# Mutations at a nanobody interface with a DUF4325 domain-containing protein

The target was a DUF4325 domain-containing protein from Alcaligenaceae.

Target sequence: MFVHVLNYVQHCQTNADGDKIFNVIAPALLRGETVTVSFKGVISLPSSFVNSAFIPLLNDLSFEQIKKQLRFQDTNSQMNSMIKSRFDFEINRGFEAVH

Starting nanobody binder, numbered sequentially along the chain: QVQLVESGGGLVQAGGSLRLSCAVSGRTLGNLANGWFRQAPGKEREFVAGIKGILGTTYVADSAKGRFTISRDNAKNSVYLQMDSLKPEDTALYYCAAAKYVYSPRVGDPGRYDYWGQGTQVTVSS

Here is the predicted structure of the unmutated complex.
Amino acid sequence: MFVHVLNYVQHCQTNADGDKIFNVIAPALLRGETVTVSFKGVISLPSSFVNSAFIPLLNDLSFEQIKKQLRFQDTNSQMNSMIKSRFDFEINRGFEAVH
Amino acid sequence: QVQLVESGGGLVQAGGSLRLSCAVSGRTLGNLANGWFRQAPGKEREFVAGIKGILGTTYVADSAKGRFTISRDNAKNSVYLQMDSLKPEDTALYYCAAAKYVYSPRVGDPGRYDYWGQGTQVTVSS
Repeated sequence: MFVHVLNYVQHCQTNADGDKIFNVIAPALLRGETVTVSFKGVISLPSSFVNSAFIPLLNDLSFEQIKKQLRFQDTNSQMNSMIKSRFDFEINRGFEAVH
Repeated sequence: QVQLVESGGGLVQAGGSLRLSCAVSGRTLGNLANGWFRQAPGKEREFVAGIKGILGTTYVADSAKGRFTISRDNAKNSVYLQMDSLKPEDTALYYCAAAKYVYSPRVGDPGRYDYWGQGTQVTVSS
């Protein structure tokens, strides 16, 4: 499955923008399909967008499954760092808080 | 935005049953992580059961396994805790909790839940 984000949202800024992308990609990912998300025409991603578009996949999928099935295209270093840091924080946060 | 209202608590004899309900408003239930927690006087709040994600995967604490069942009804936007074979040590204030997401190893961590109800009292007499 291929998703160009600007076909579904005007901007990748808010939680509501991210919710729309989540609703498009989640059914296919839950079926075991690979999804490629293109950010062509997008300059940057705030954490608000990433937190609603991708992070809630952790409710149903392991991080290993997400890494295998969810692919990104037309990204820059800011986008790659934001996505990676948000997932890394959520995977590891509870471990640090227990200490 | 998200609001949780518990009901169904009360006084019951040991061995009895109760069904707790949690009415969720402000967001569609099937896109949330939900948990039931309880707190007895002088004790820390503890995890009882959870249900989360589109798949509705369930989790039950060892102390409640085999006796309590968590479920949800998306049409009523409600989460339920069926409590069977109740014991005096189950006496507590029971809270419904919700979060947008909870990573599975953290489902029992109350710090991962953003929204809480006011609680419903369950009292089990010997």

All structures and binding effects described here were predicted by computation, not measured.

## CDR3 near target Leu58

Tyr103→Phe in the starting binder left the predicted stability of the complex essentially unchanged. The tyrosine had packed against target Leu58 and Ile91, whereas phenylalanine lay against Leu58 and Gly94. The hydroxyl therefore appeared dispensable, and the starting design remained the baseline.

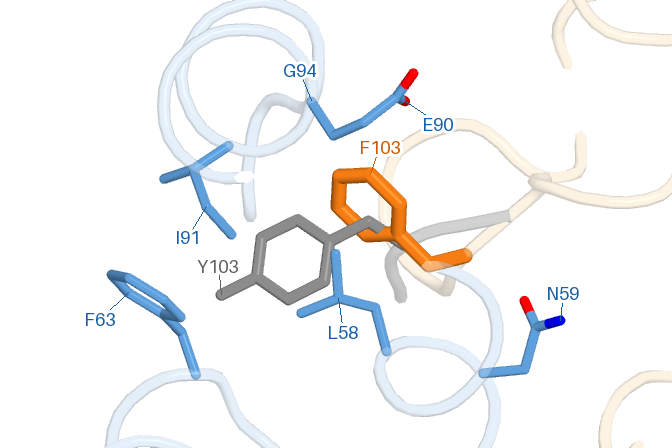
Binder Tyr103→Phe near target Leu58, Ile91 and Gly94, with the old side chain in gray, the new one in orange and target residues in blue. Throughout, dashed lines are the polar contacts of just the one model drawn; the text follows the consensus of the predictions, so the two can differ.

## CDR2 near target Asn59 and Asp60

Gly53→Ser in the binder was expected to lower affinity sharply. The glycine had only grazed target Asn59 and Asp60, and the mutant could not be placed reliably on the target. Glycine may have been needed for its small size or for backbone angles that other residues adopt poorly.

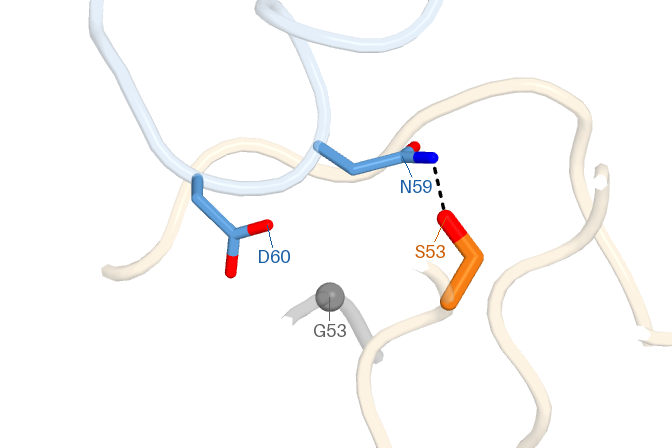
Binder Gly53→Ser near target Asn59 and Asp60.

Under Leu55→His, predicted affinity fell steeply. The binder's leucine had rested against target Leu30 and Asp60, with a backbone hydrogen bond to Asp60. The mutant's binding mode was uncertain, but a polar ring was plausibly a poor substitute for an aliphatic side chain beside Leu30.

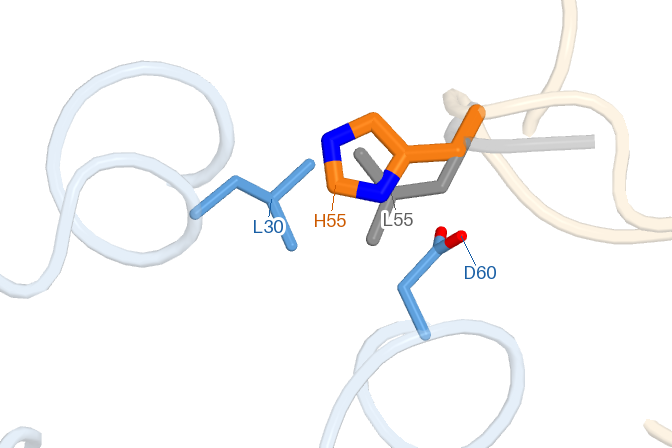
Binder Leu55→His near target Leu30 and Asp60.

Introduced into the baseline, Gly53→Trp produced a large loss in predicted binding. No dependable arrangement of the complex emerged to show what replaced the glycine's glancing contact with target Asn59 and Asp60. Since small serine and bulky tryptophan fared similarly, this position seemed intolerant of a side chain.

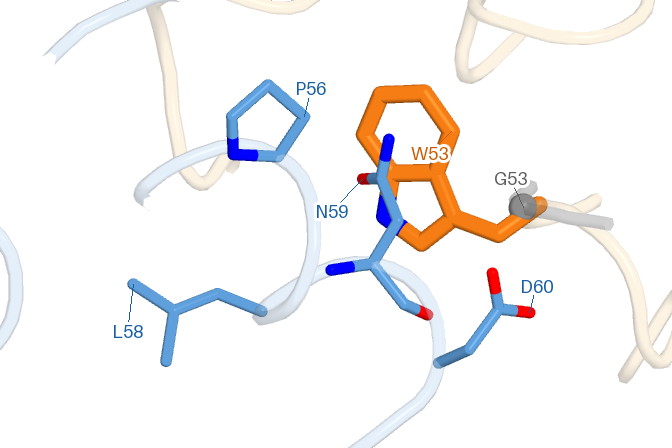
Binder Gly53→Trp, laid onto the earlier design's pose, near target Pro56, Leu58, Asn59 and Asp60.

## CDR3 away from the target surface

Predicted affinity improved after Ser104→Ala. Neither side chain made a persistent contact with the target. Elsewhere, binder Arg27 gained a hydrogen bond to target Ser52, while binder Lys52 and Lys100 came to rest against target Asn59 and Asn51, respectively. The benefit was presumably indirect, perhaps through the shape of CDR3, and this mutant became the baseline.

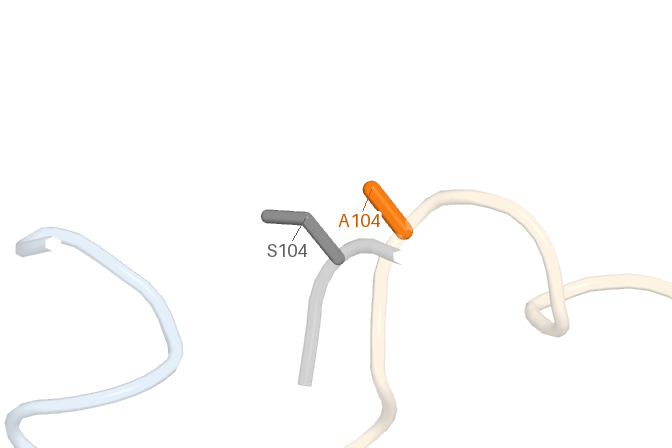
Binder Ser104→Ala, with no target residue close enough to be drawn.

## CDR1 near target Asp19, Phe22 and Asn59

With Leu32→Ile, the binder was modelled to hold the target far less firmly. Leucine had just brushed target Asn59, and isoleucine made no lasting contact. Despite some new packing by CDR3, binder Lys100 lost its backbone hydrogen bond to target Asn59, and binder Arg27 lost its bond to target Ser52. Moving the side-chain branch closer to the backbone may have disturbed the neighboring loops.

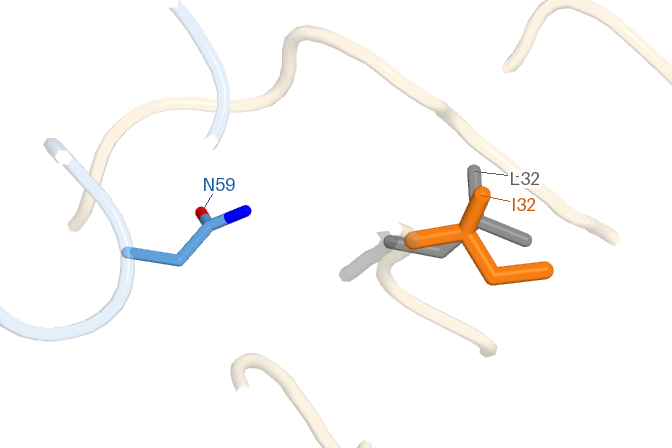
Binder Leu32→Ile near target Asn59.

Asn31→Ser stabilized the predicted complex. The asparagine had hydrogen-bonded to target Asp19 and packed against Phe22, and serine kept only the Phe22 contact. However, binder Arg27 gained packing against target Asp19 and a bond to the backbone of target Ser52, and binder Ile54 reached target Ala26. The shorter side chain may have let the loops sit closer, and the mutation joined Ala104 in the baseline.

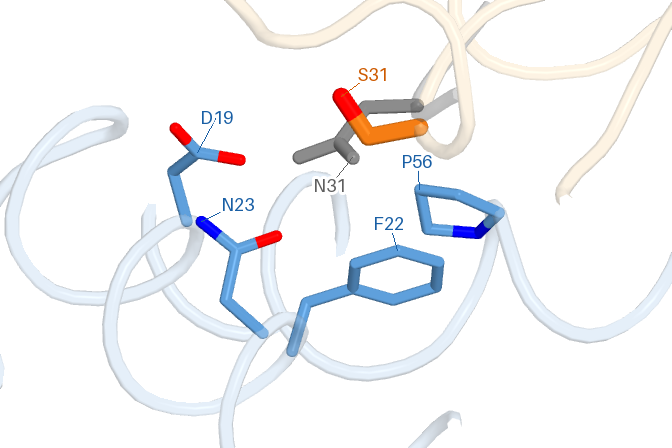
Binder Asn31→Ser near target Asp19, Phe22, Asn23 and Pro56.

Arg27→Tyr in the binder was expected to reduce affinity substantially. Arginine had formed a salt bridge with target Asp19 and hydrogen bonds with target Ser52, packing against both. Tyrosine instead lay against target Asn15 and hydrogen-bonded to it, while contacts elsewhere were reshuffled. A rigid, neutral ring probably suited this polar, acidic patch less well than a long, flexible cation.

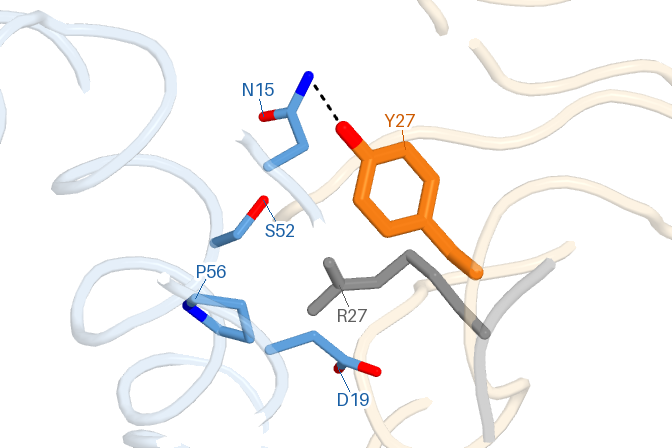
Binder Arg27→Tyr near target Asn15, Asp19 and Ser52.

## CDR3 backbone at target Asn59

Under Val102→Thr, computed affinity dropped markedly. Both residues hydrogen-bonded to target Asn59 through their backbone, so the direct contact did not explain the result. Binder Arg27 and Lys100 did lose interactions with target Ser52. Because threonine resembles valine in shape but carries a hydroxyl, the loop may have relied on a nonpolar side chain here.

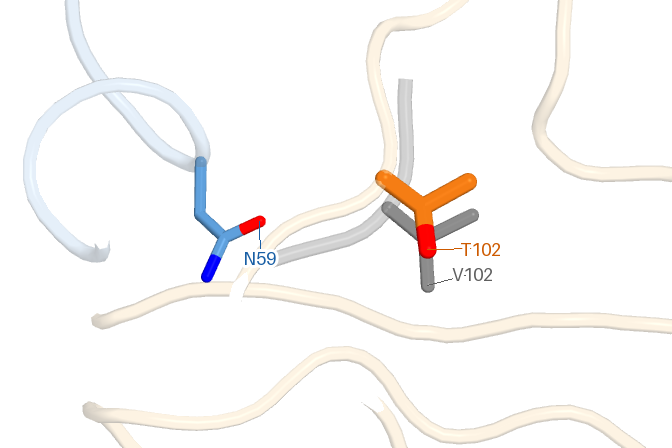
Binder Val102→Thr near target Asn59.

## CDR1 near target Asn23

Introduced into the baseline, Thr28→Asn produced no appreciable change in predicted binding and was not carried forward. The binder's threonine had hydrogen-bonded to target Asn23, which the new asparagine only skimmed. That bond appeared unnecessary, at least with another polar residue in place.

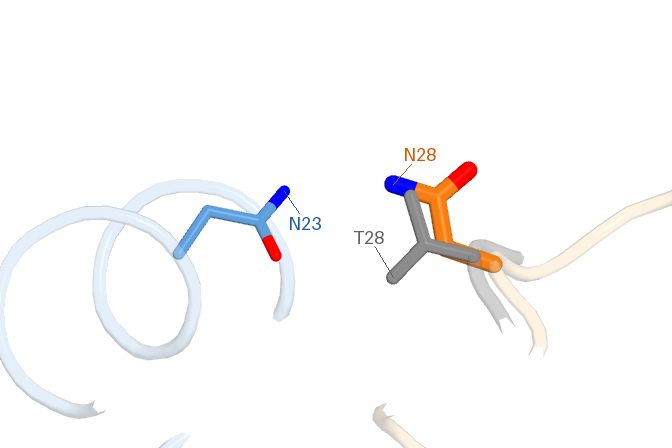
Binder Thr28→Asn near target Asn23.

Predicted affinity was reduced after Thr28→Val. Valine also gave up the hydrogen bond to target Asn23, and binder Arg27 lost its bond to the backbone of target Ser52. Since asparagine had been tolerated, polarity at binder position 28 probably mattered more than the particular bond to Asn23.

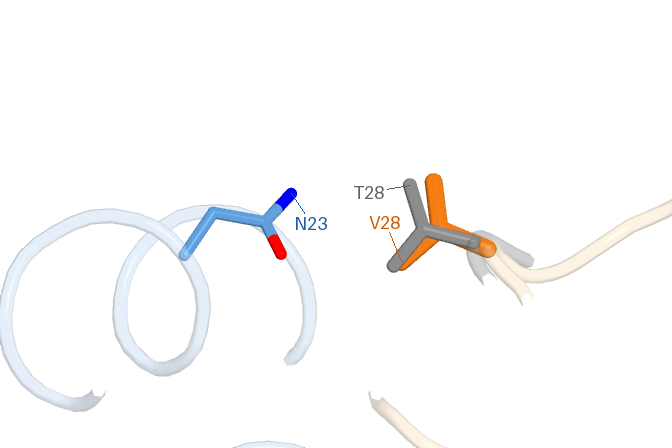
Binder Thr28→Val near target Asn23.

## CDR2 near target Phe22, Leu30 and Asn59

With Ile54→Arg, the binder was predicted to grip the target less firmly. Isoleucine had covered a hydrophobic patch formed by target Phe22, Ala26 and Leu30. Arginine kept the backbone hydrogen bond to target Asp60 but packed against Pro27 and Leu30, leaving Phe22 and Ala26. Its charged tip was likely a poor match for this surface.

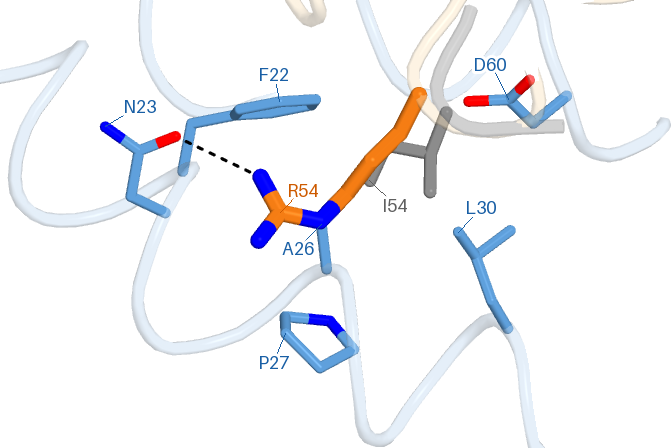
Binder Ile54→Arg near target Phe22, Ala26, Pro27, Leu30 and Asp60.

Ile54→Ser destabilized the modelled complex. Serine preserved the backbone bond to target Asp60 but none of the packing against Phe22, Ala26 and Leu30. Taken with the arginine mutant, this suggested that the backbone bond could not make up for poorer hydrophobic coverage.

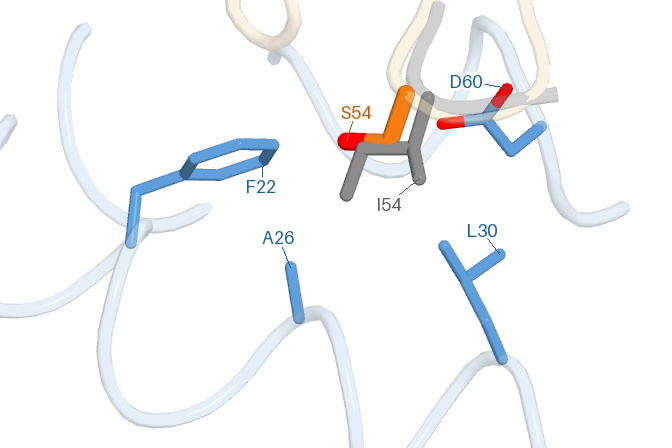
Binder Ile54→Ser near target Phe22, Ala26, Leu30 and Asp60.

Lys52→Tyr in the binder was expected to weaken affinity greatly. Lysine had packed against target Asn59, whereas tyrosine made only marginal contact with target Asp60. Binder Arg27 also lost its hydrogen bonds to target Ser52, suggesting that the disturbance spread beyond CDR2.

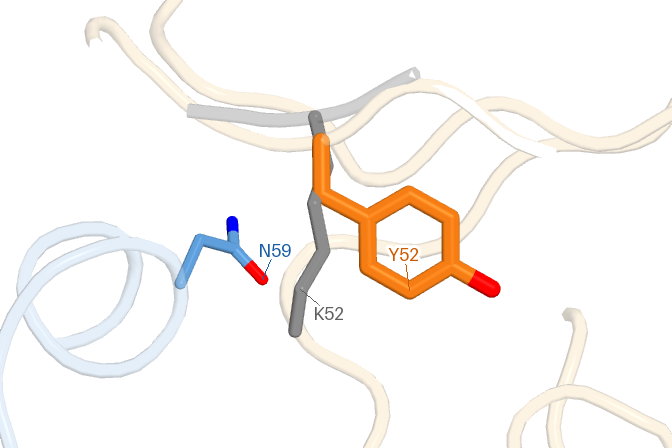
Binder Lys52→Tyr near target Asn59.

Under Lys52→Ser, predicted affinity went down sharply, and the position of the binder on the target was too uncertain to assign contacts. Neither a ring nor a short polar group had substituted for the lysine lying against target Asn59. Its flexible reach, its charge or both may have been required.

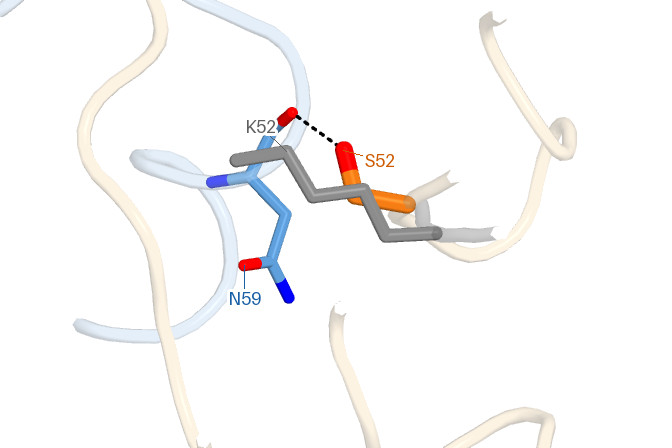
Binder Lys52→Ser near target Asn59.

## CDR3 near target Asn51

Introduced into the baseline, Lys100→Asn produced a gain in predicted binding and was retained. Asparagine kept the lysine's packing against target Asn51 and backbone hydrogen bond to Asn59, but no longer touched target Ser52. Binder Arg27 exchanged its salt bridge to target Asp19 and bonds to target Ser52 for packing and a hydrogen bond with target Asn15. The backbone of binder Thr28 gained a bond to target Asp19.

A shorter, neutral residue may have allowed CDR1 to settle differently. The result also indicated that those Arg27 bonds were replaceable, so their loss need not have caused the earlier declines.

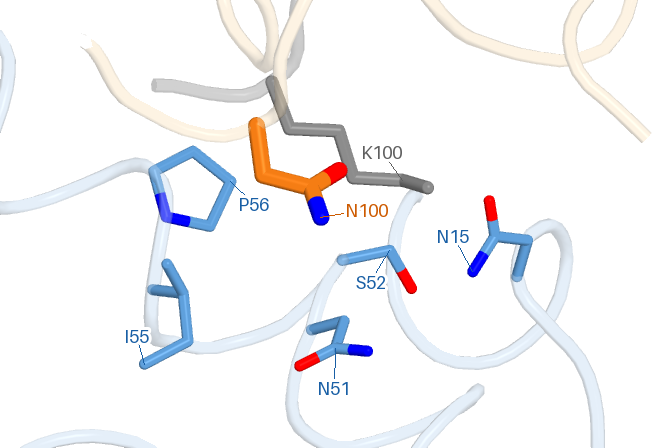
Binder Lys100→Asn near target Asn15, Asn51, Ser52, Ile55 and Pro56.

## The resulting design

The best design combined Ser104→Ala, Asn31→Ser and Lys100→Asn. Its interface was modelled with confidence, and its predicted binding was far better than that of the starting binder.

Final sequence: QVQLVESGGGLVQAGGSLRLSCAVSGRTLGSLANGWFRQAPGKEREFVAGIKGILGTTYVADSAKGRFTISRDNAKNSVYLQMDSLKPEDTALYYCAAANYVYAPRVGDPGRYDYWGQGTQVTVSS

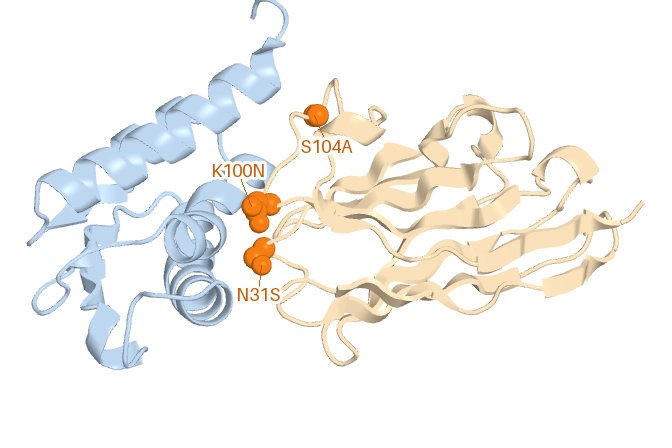
The whole final complex, with the target in pale blue, the binder in pale orange and side chains that differ from the start as orange spheres.

## What the predictions favored

Target Asn59 and Asp60 anchored the final interface, forming hydrogen bonds with the binder backbone at positions 100 and 102 and at positions 54 and 55, respectively. Around this anchor, the predictions favored aliphatic side chains at binder positions 54, 55 and 102, with Ile54 covering target Phe22, Ala26 and Leu30. They also favored keeping binder Lys52, Gly53 and Leu32.

The polar surface around target Asn15, Asp19 and Asn23 was best matched by arginine at binder position 27, a polar residue at 28 and a small serine at 31, which bonded to Asp19 in the final model. In CDR3, asparagine was preferred to lysine at 100 and alanine to serine at 104, while either tyrosine or phenylalanine served at 103. Binder Arg112 and Asp114 engaged target Arg93, although their importance was not tested.

The predictions argued against adding a side chain at binder position 53, placing polar groups at 54, 55 or 102, using tyrosine at 27 or 52, shortening 52 to serine, or introducing isoleucine at 32 or valine at 28. Every retained mutation made a side chain smaller and came with new contacts at other positions, suggesting that this target favored well-seated loops over added bulk.